Substitutions in a minibinder against ribosomal protein bS16

The target was the bacterial small ribosomal subunit protein bS16: MVKIRLARKGRTHYAQYRIVVSDSRRIPNSAALVQLGSYDPNANTCTINEEEALKWLLQGAIPSDSVKTLLSKQGIYKKFLDAKLAAKKANKEAK

The starting binder had 63 residues: SDEELRGLSPSELAFVRAVTITAIENALRENGGRLSPARRRRVTRRAVRNDLEEVREMRAEQQ

Modelled complex:
């Protein structure tokens, strides 16, 4: 299962996060497939590569609750849902 | 719960606060900029619960 999650980075006193795509089937979970961006909750700043995030979401990657929240703020999750709905309509035309 | 919030490190509290606020802002935007008091409480409680679960998952990964 491919998931999108936050991976803690930085010093013990000042935590920052990377937004990463990882495969939960691999035992060493520290090996990220792709880094999509970063999140600093102290500064409330978030950077996400929109194009790559949409690509992985449409391929079935499952975002954690915090990642979904951040994707929604950036408008990326809405774009994903719209794209998914469009694909579903195309399939229904075969009925 | 209140007890779980008291047990968080400063960095974990910053995470929970920031993500919960973002979730509330998302809900406001999705509902035309308004939430009833009851709905706002429900959104807030759910967001805090989810954020606390995420903290527990991240703690497990650090082991």
């Amino acid at each position: 299962m491919v998931k999108i999650r936050l991976a803690r980075k930085g010093r013990t006193h000042y935590a920052q996060y990377r937004i990463v795509v990882s495969d939960s089937r691999r035992i060493p979970n520290s090996a990220a497939l792709v880094q999509l961006g970063s999140y600093d909750p102290n500064a409330n700043t978030c950077t996400i590569n929109e194009e790559e995030a949409l690509k992985w979401l449409l391929q079935g990657a499952i975002p954690s609750d915090s990642v979904k929240t951040l994707l929604s703020k950036q408008g990326i999750y809405k774009k994903f849902l719209d794209a998914k709905l469009a694909a579903k309509k195309a399939n229904k035309e075969a009925k | 719960s209140d007890e779980e919030l008291r047990g968080l490190s400063p960095s974990e509290l910053a995470f929970v606060r920031a993500v919960t606020i973002t979730a509330i802002e998302n809900a406001l935007r999705e509902n035309g900029g308004r939430l009833s008091p009851a709905r706002r409480r429900r959104v807030t409680r759910r967001a805090v619960r989810n954020d606390l679960e995420e903290v527990r998952e991240m703690r497990a990964e650090q082991q």

All structures and binding outcomes here were computed, and none was measured in the lab.

Step 1 was S11N + N50Q + E61D. Binder S11 grazed target R8 and A15, N50 rested against target D65, and E61 formed a salt bridge with target R5. The predicted change in binding was a large decrease. No reliable pose emerged, leaving the cause unclear.

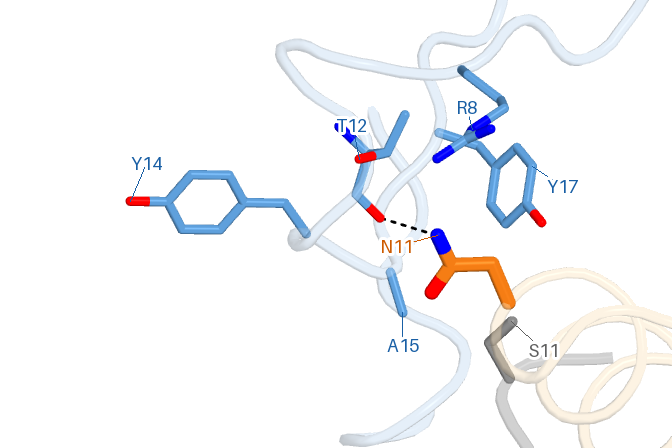
S11N near target R8, A15 and Y17, with the old side chain gray, the new one orange and target residues blue. The close-ups each come from a single predicted structure, whose polar contacts are dashed; the text counts only contacts that most of the models share.

Step 2 tried V19S + N26D on the binder's second helix. V19 sat against target Y39, S66 and T69, while N26 touched target S72 and hydrogen-bonded to the T69 backbone. Predicted binding weakened sharply, and the binder could not be placed with confidence. Serine offers less nonpolar surface than valine, and aspartate lacks asparagine's hydrogen-bond donor, so either could have mattered.

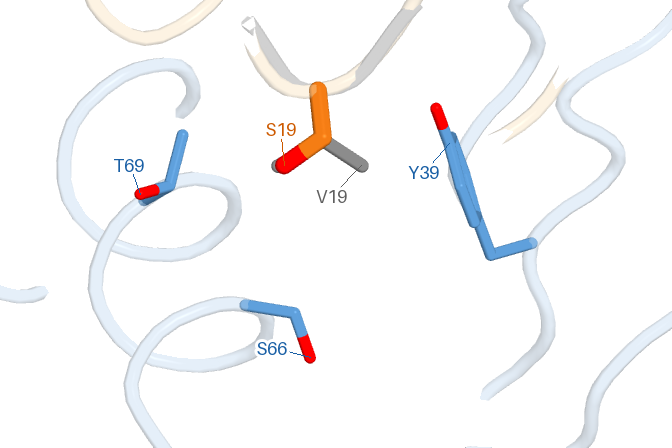
V19S, overlaid on the parent pose, near target Y39, S66 and T69.

Step 3 was A18F + E25T + E54T. A18 lay against target P41, E25 had no steady partner, and E54, on the third helix, hydrogen-bonded to target S64 and S66. This variant was predicted to bind far more loosely, with no dependable pose. Phenylalanine may have crowded the proline, or threonine fallen short of the serines.

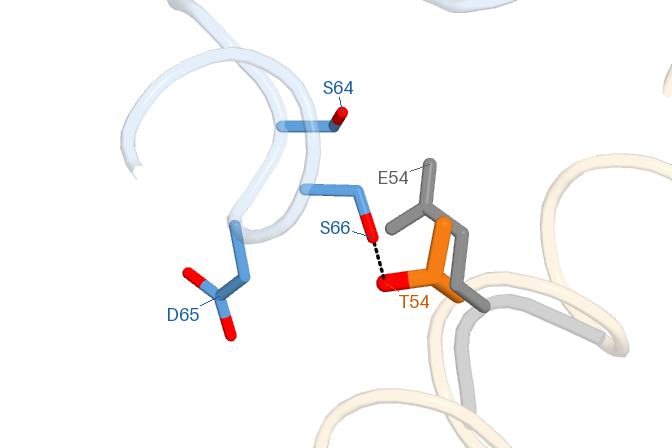
E54T near target S64, D65 and S66.

Step 4, V19K + E54W, replaced the valine against target Y39 and the glutamate bonded to target S64 and S66. The computed result was a steep drop in binding, and the pose was uncertain. Lysine would bring charge into a packed site, while tryptophan could not accept hydrogen bonds as a carboxylate does.

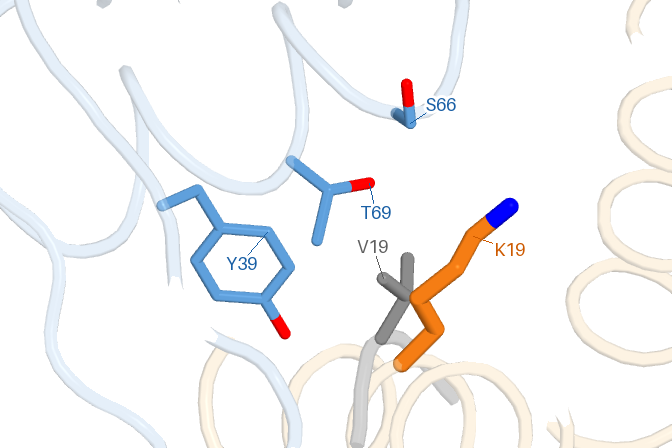
V19K, overlaid on the parent pose, near target Y39, S66 and T69.

Step 5 combined A23I + R29A + E54A. A23 brushed target T69, R29 brushed target S72 and K73, and E54 held the two target serines. Modelled binding became much weaker, with no trustworthy placement. Losing E54's hydrogen bonds was one plausible cause, though the other substitutions may have contributed.

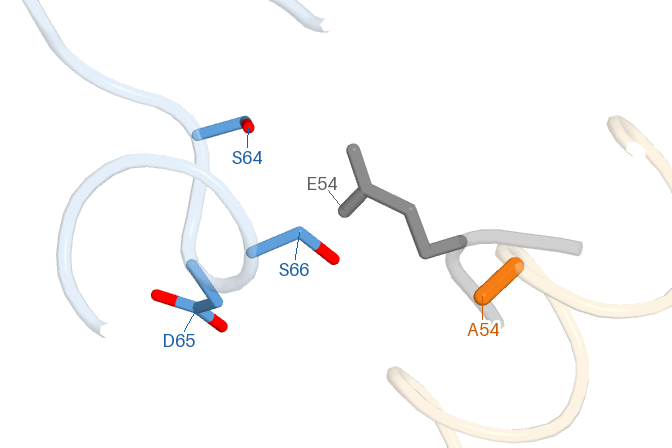
E54A near target S64, D65 and S66.

Step 6 was S11D + D51N + E61D. S11 lay at the edge of target R8 and A15, D51 had no steady contact, and E61 paired with target R5. The variant was predicted to bind more tightly and became the parent sequence.

D11 formed a salt bridge with target R8 and leaned on A15, while N51 grazed target S66. D61 kept the R5 bridge and touched target S30, and binder E54 gained a hydrogen bond to the target's D65 backbone. The new charge pair probably helped, although it was not tested alone. E61D had also appeared in step 1, so its effect there could not be assumed harmful.

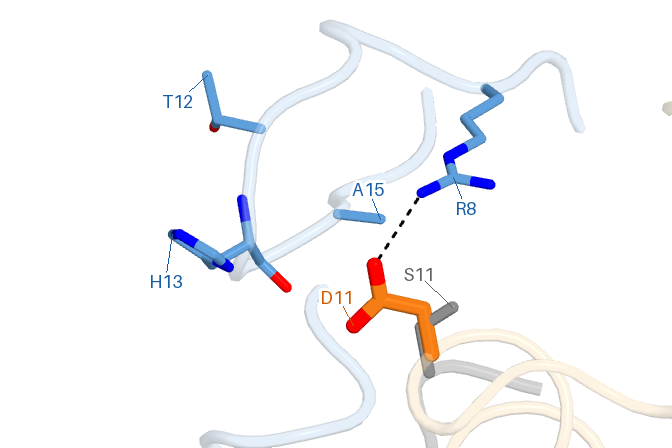
S11D near target R8, H13 and A15.

Step 7 tried D11E + F15L + M58E. D11 bridged to target R8, F15 nestled against target L6, Y17 and Y39, and M58 touched target L6 and Y17. Predicted binding decreased. E11 kept the bridge, and L15 kept phenylalanine's partners while adding target P41. E58, however, only grazed target R8, and binder D61 lost its bridge to R5. Replacing a greasy side chain with a charged one may have loosened the end of the third helix.

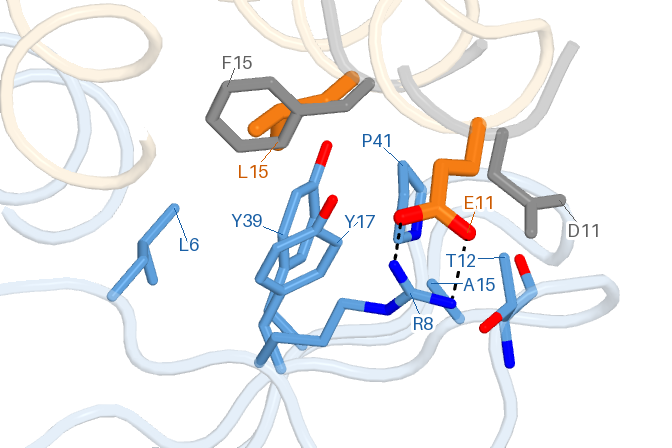
D11E + F15L near target L6, R8, Y17 and Y39.

Step 8 was A23S + N26D + R29P. A23 and R29 lightly touched the target helix carrying T69, S72 and K73, and N26 bonded to its backbone. Expected binding weakened greatly, without a credible pose. Proline tends to disrupt helices, and aspartate would again remove a hydrogen-bond donor.

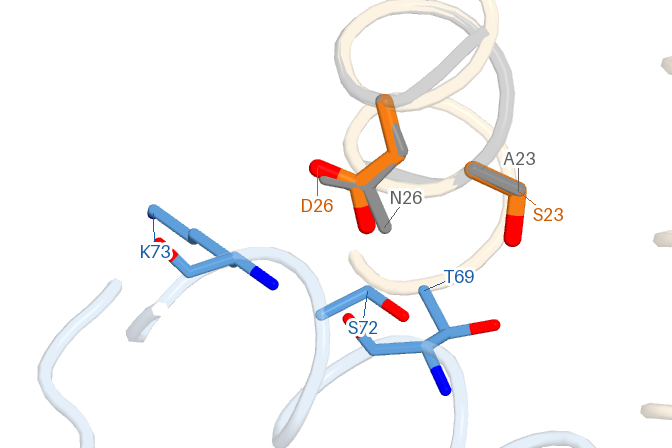
N26D + A23S, overlaid on the parent pose, near target T69, S72 and K73.

Step 9 combined A18D + R46A + Q62N. A18 touched target P41, R46 had no steady partner, and Q62 lay against target R8. The binder was predicted to hold much more loosely, and its position was unresolved. A carboxylate pressed against the nonpolar proline ring seemed the likeliest problem.

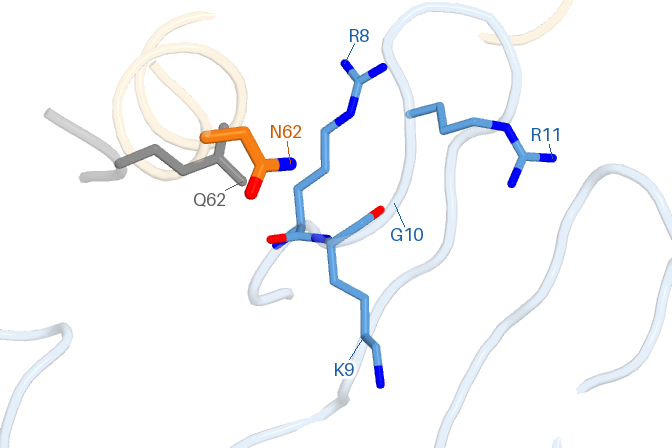
Q62N near target R8, K9 and R11.

Step 10, A18L + A23M + R29F, put large hydrophobic residues at three positions. The old ones touched target P41, grazed T69, and grazed S72 and K73, respectively. The prediction was a large loss of binding, with no reliable pose. The two alanine sites may have had little room to spare.

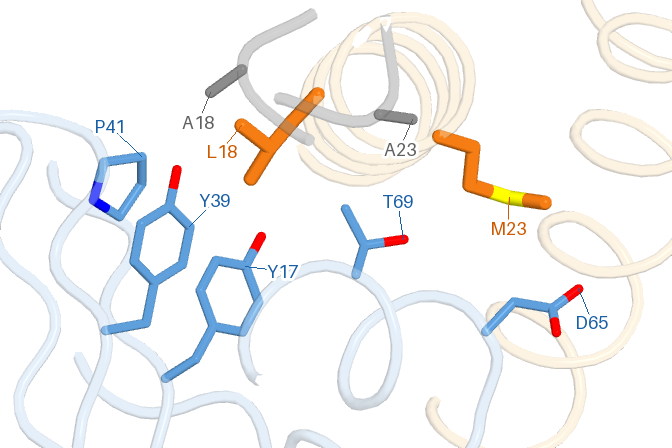
A18L + A23M near target Y39, P41 and T69.

Step 11 was F15K + A18Y. F15 covered target L6, Y17 and Y39, and A18 sat beside target P41. Computed binding fell sharply, and no convincing complex formed. Lysine would put charge on a hydrophobic patch, and tyrosine may have been too bulky next to the proline.

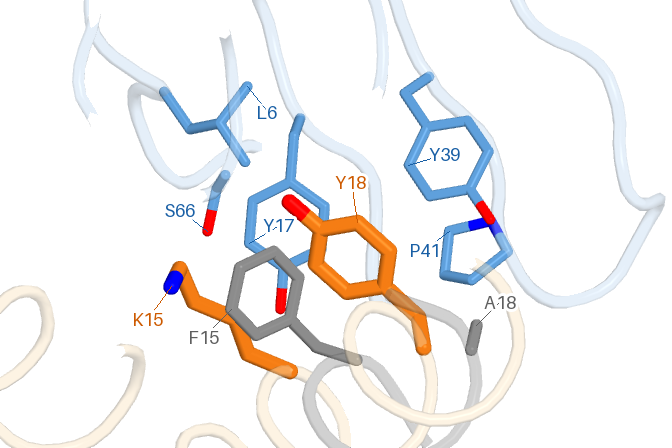
F15K + A18Y near target L6, Y17, Y39 and P41.

Step 12 tried N26D + E54D. N26 bonded to the target's T69 backbone, and E54 to target S64, S66 and the backbone of D65 and S66. Binding was predicted to be far looser, with the pose undetermined. D54 kept the charge but might have lacked the reach. N26D had accompanied large losses twice before, however, and could have explained this one too.

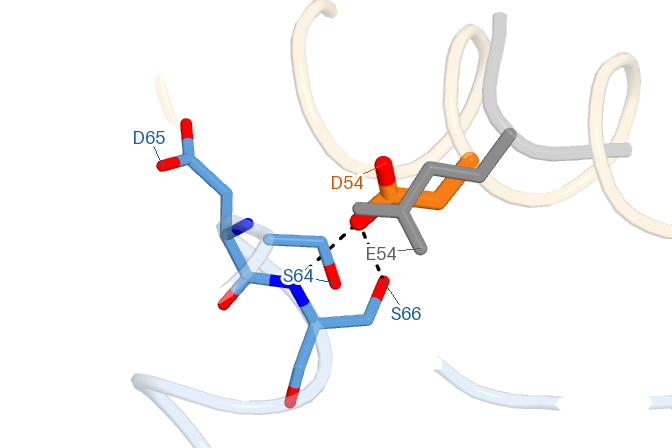
E54D near target S64, D65 and S66.

Step 13 was V19Y + T22E. V19 contacted target Y39, S66 and T69, and T22 contacted target T69 and K73. Predicted binding decreased, and the binder shifted. Y19 touched target D65, S66 and T69, while E22 kept only T69. Binder D11 lost its bridge to target R8, and F15 left target Y39. The larger side chains probably pushed the helix out of place.

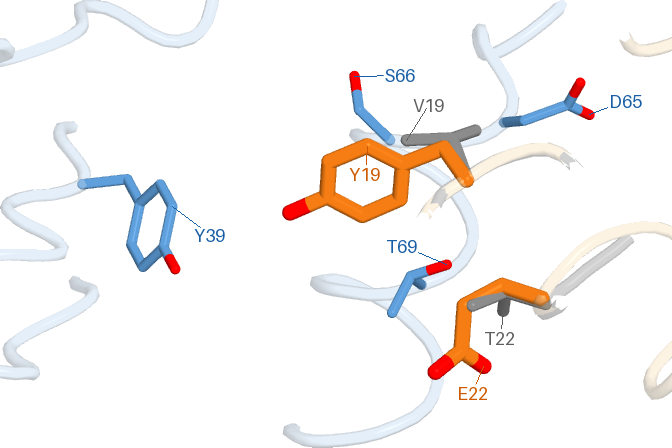
V19Y + T22E, with the parent overlaid on the new pose, near target Y39, D65, S66 and T69.

Step 14 paired T22D + A23L. T22 rested on target T69 and K73, and A23 skimmed T69. Modelled binding weakened greatly. D22 gained a salt bridge with target K73 but lost T69, which L23 still only skimmed. Threonine's packing may have been worth more than the charge pair, though these contacts did not explain so large a drop.

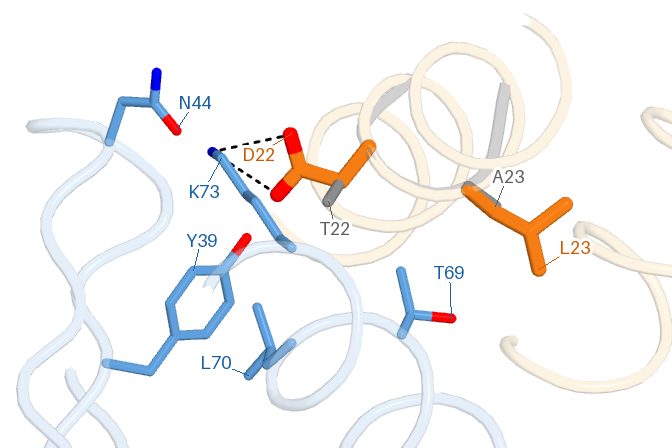
T22D + A23L near target T69, L70 and K73.

Step 15 was A14R + E57D. A14 made slight contact with target P41 and N42, and E57 had no steady partner. The variant was predicted to bind more tightly and became the new parent sequence.

R14 hydrogen-bonded to the target's H13 backbone and lay against N42, while D57 still had no steady contact. Binder D11 gained hydrogen bonds to the backbone of target H13 and Y14, and N51 gained one to target S66, although N50 and E54 lost some of theirs. Arginine's long reach probably helped secure the H13 loop, but an indirect effect of E57D remained possible.

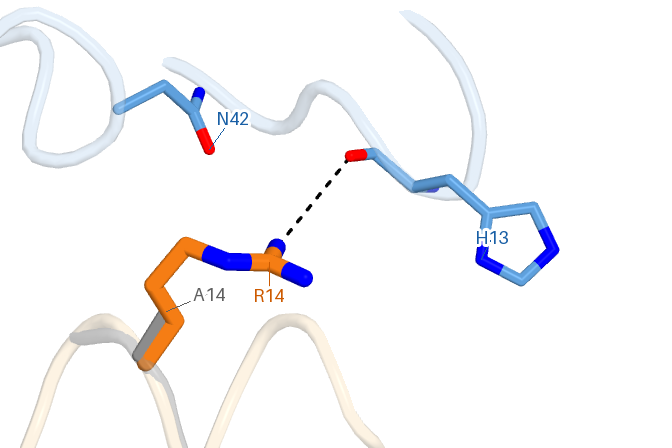
A14R near target H13 and N42.

Step 16 combined D11G + D61N + Q62N. D11 held target R8 and the H13 loop, D61 paired with target R5, and Q62 grazed R8. Predicted binding dropped steeply, and the pose moved. G11 only brushed target P41, N61 had no steady contact, and N62 still grazed R8. Removing both salt bridges likely let the binder slide, taking F15 off target Y17 and A18 off P41.

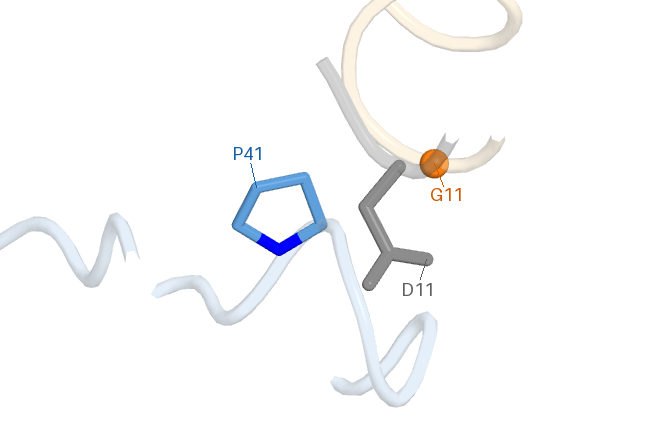
D11G, with the parent overlaid on the new pose, near target P41.

Step 17 was R14E + A18L. R14 engaged target H13 and N42, and A18 touched target P41. Expected binding weakened sharply, and no reliable pose was found. Glutamate could not donate arginine's hydrogen bond, and leucine may again have crowded the proline.

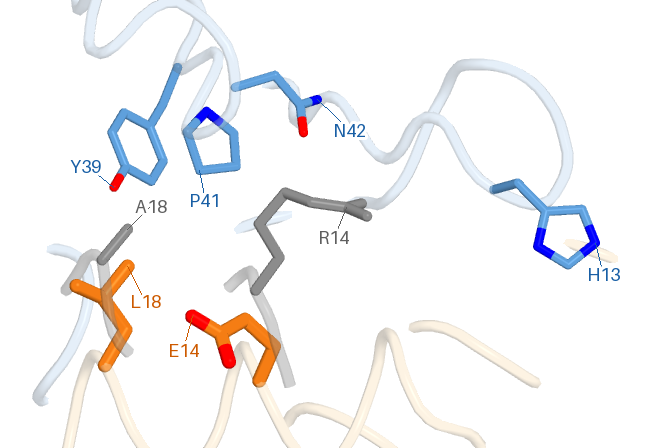
R14E + A18L near target H13, P41 and N42.

The best design came from step 15 and carried S11D + A14R + D51N + E57D + E61D. It had a confidently modelled interface and was predicted to bind far better than the start: SDEELRGLSPDELRFVRAVTITAIENALRENGGRLSPARRRRVTRRAVRNNLEEVRDMRADQQ

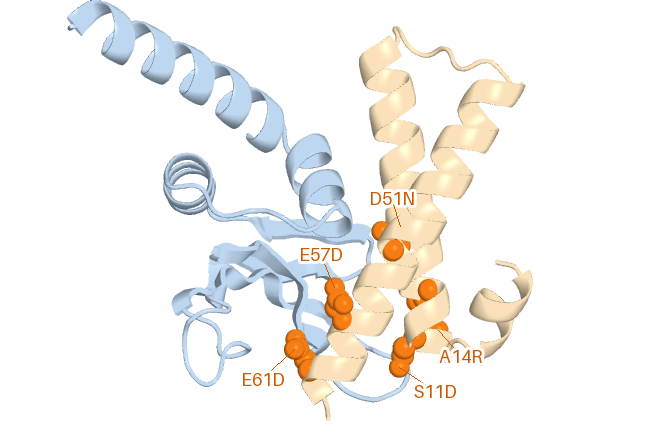
The final complex, with the target pale blue, the binder pale orange and side chains that differ from the start as orange spheres.

The predictions favored a nonpolar core, with binder F15 and M58 against target L6 and Y17, a compact V19 against target Y39, and a small A18 beside target P41. Around it, they favored acidic residues at binder positions 11 and 61 for target R8 and R5, and arginine at 14 for the target's H13 backbone. Along the target helix, they favored T22 against T69 and K73, N26 for the T69 backbone, and a full-length glutamate at 54 for S64, with N51 bonding to S66.

Variants with charge at binder positions 15, 18, 19, 22 or 58, extra bulk at 18, 19 or 23, or a replacement for N26 or E54 were all predicted to bind worse. Since substitutions always came in groups, these preferences remained inferences, but they argued for keeping the snug core and adding polar contacts at its edge.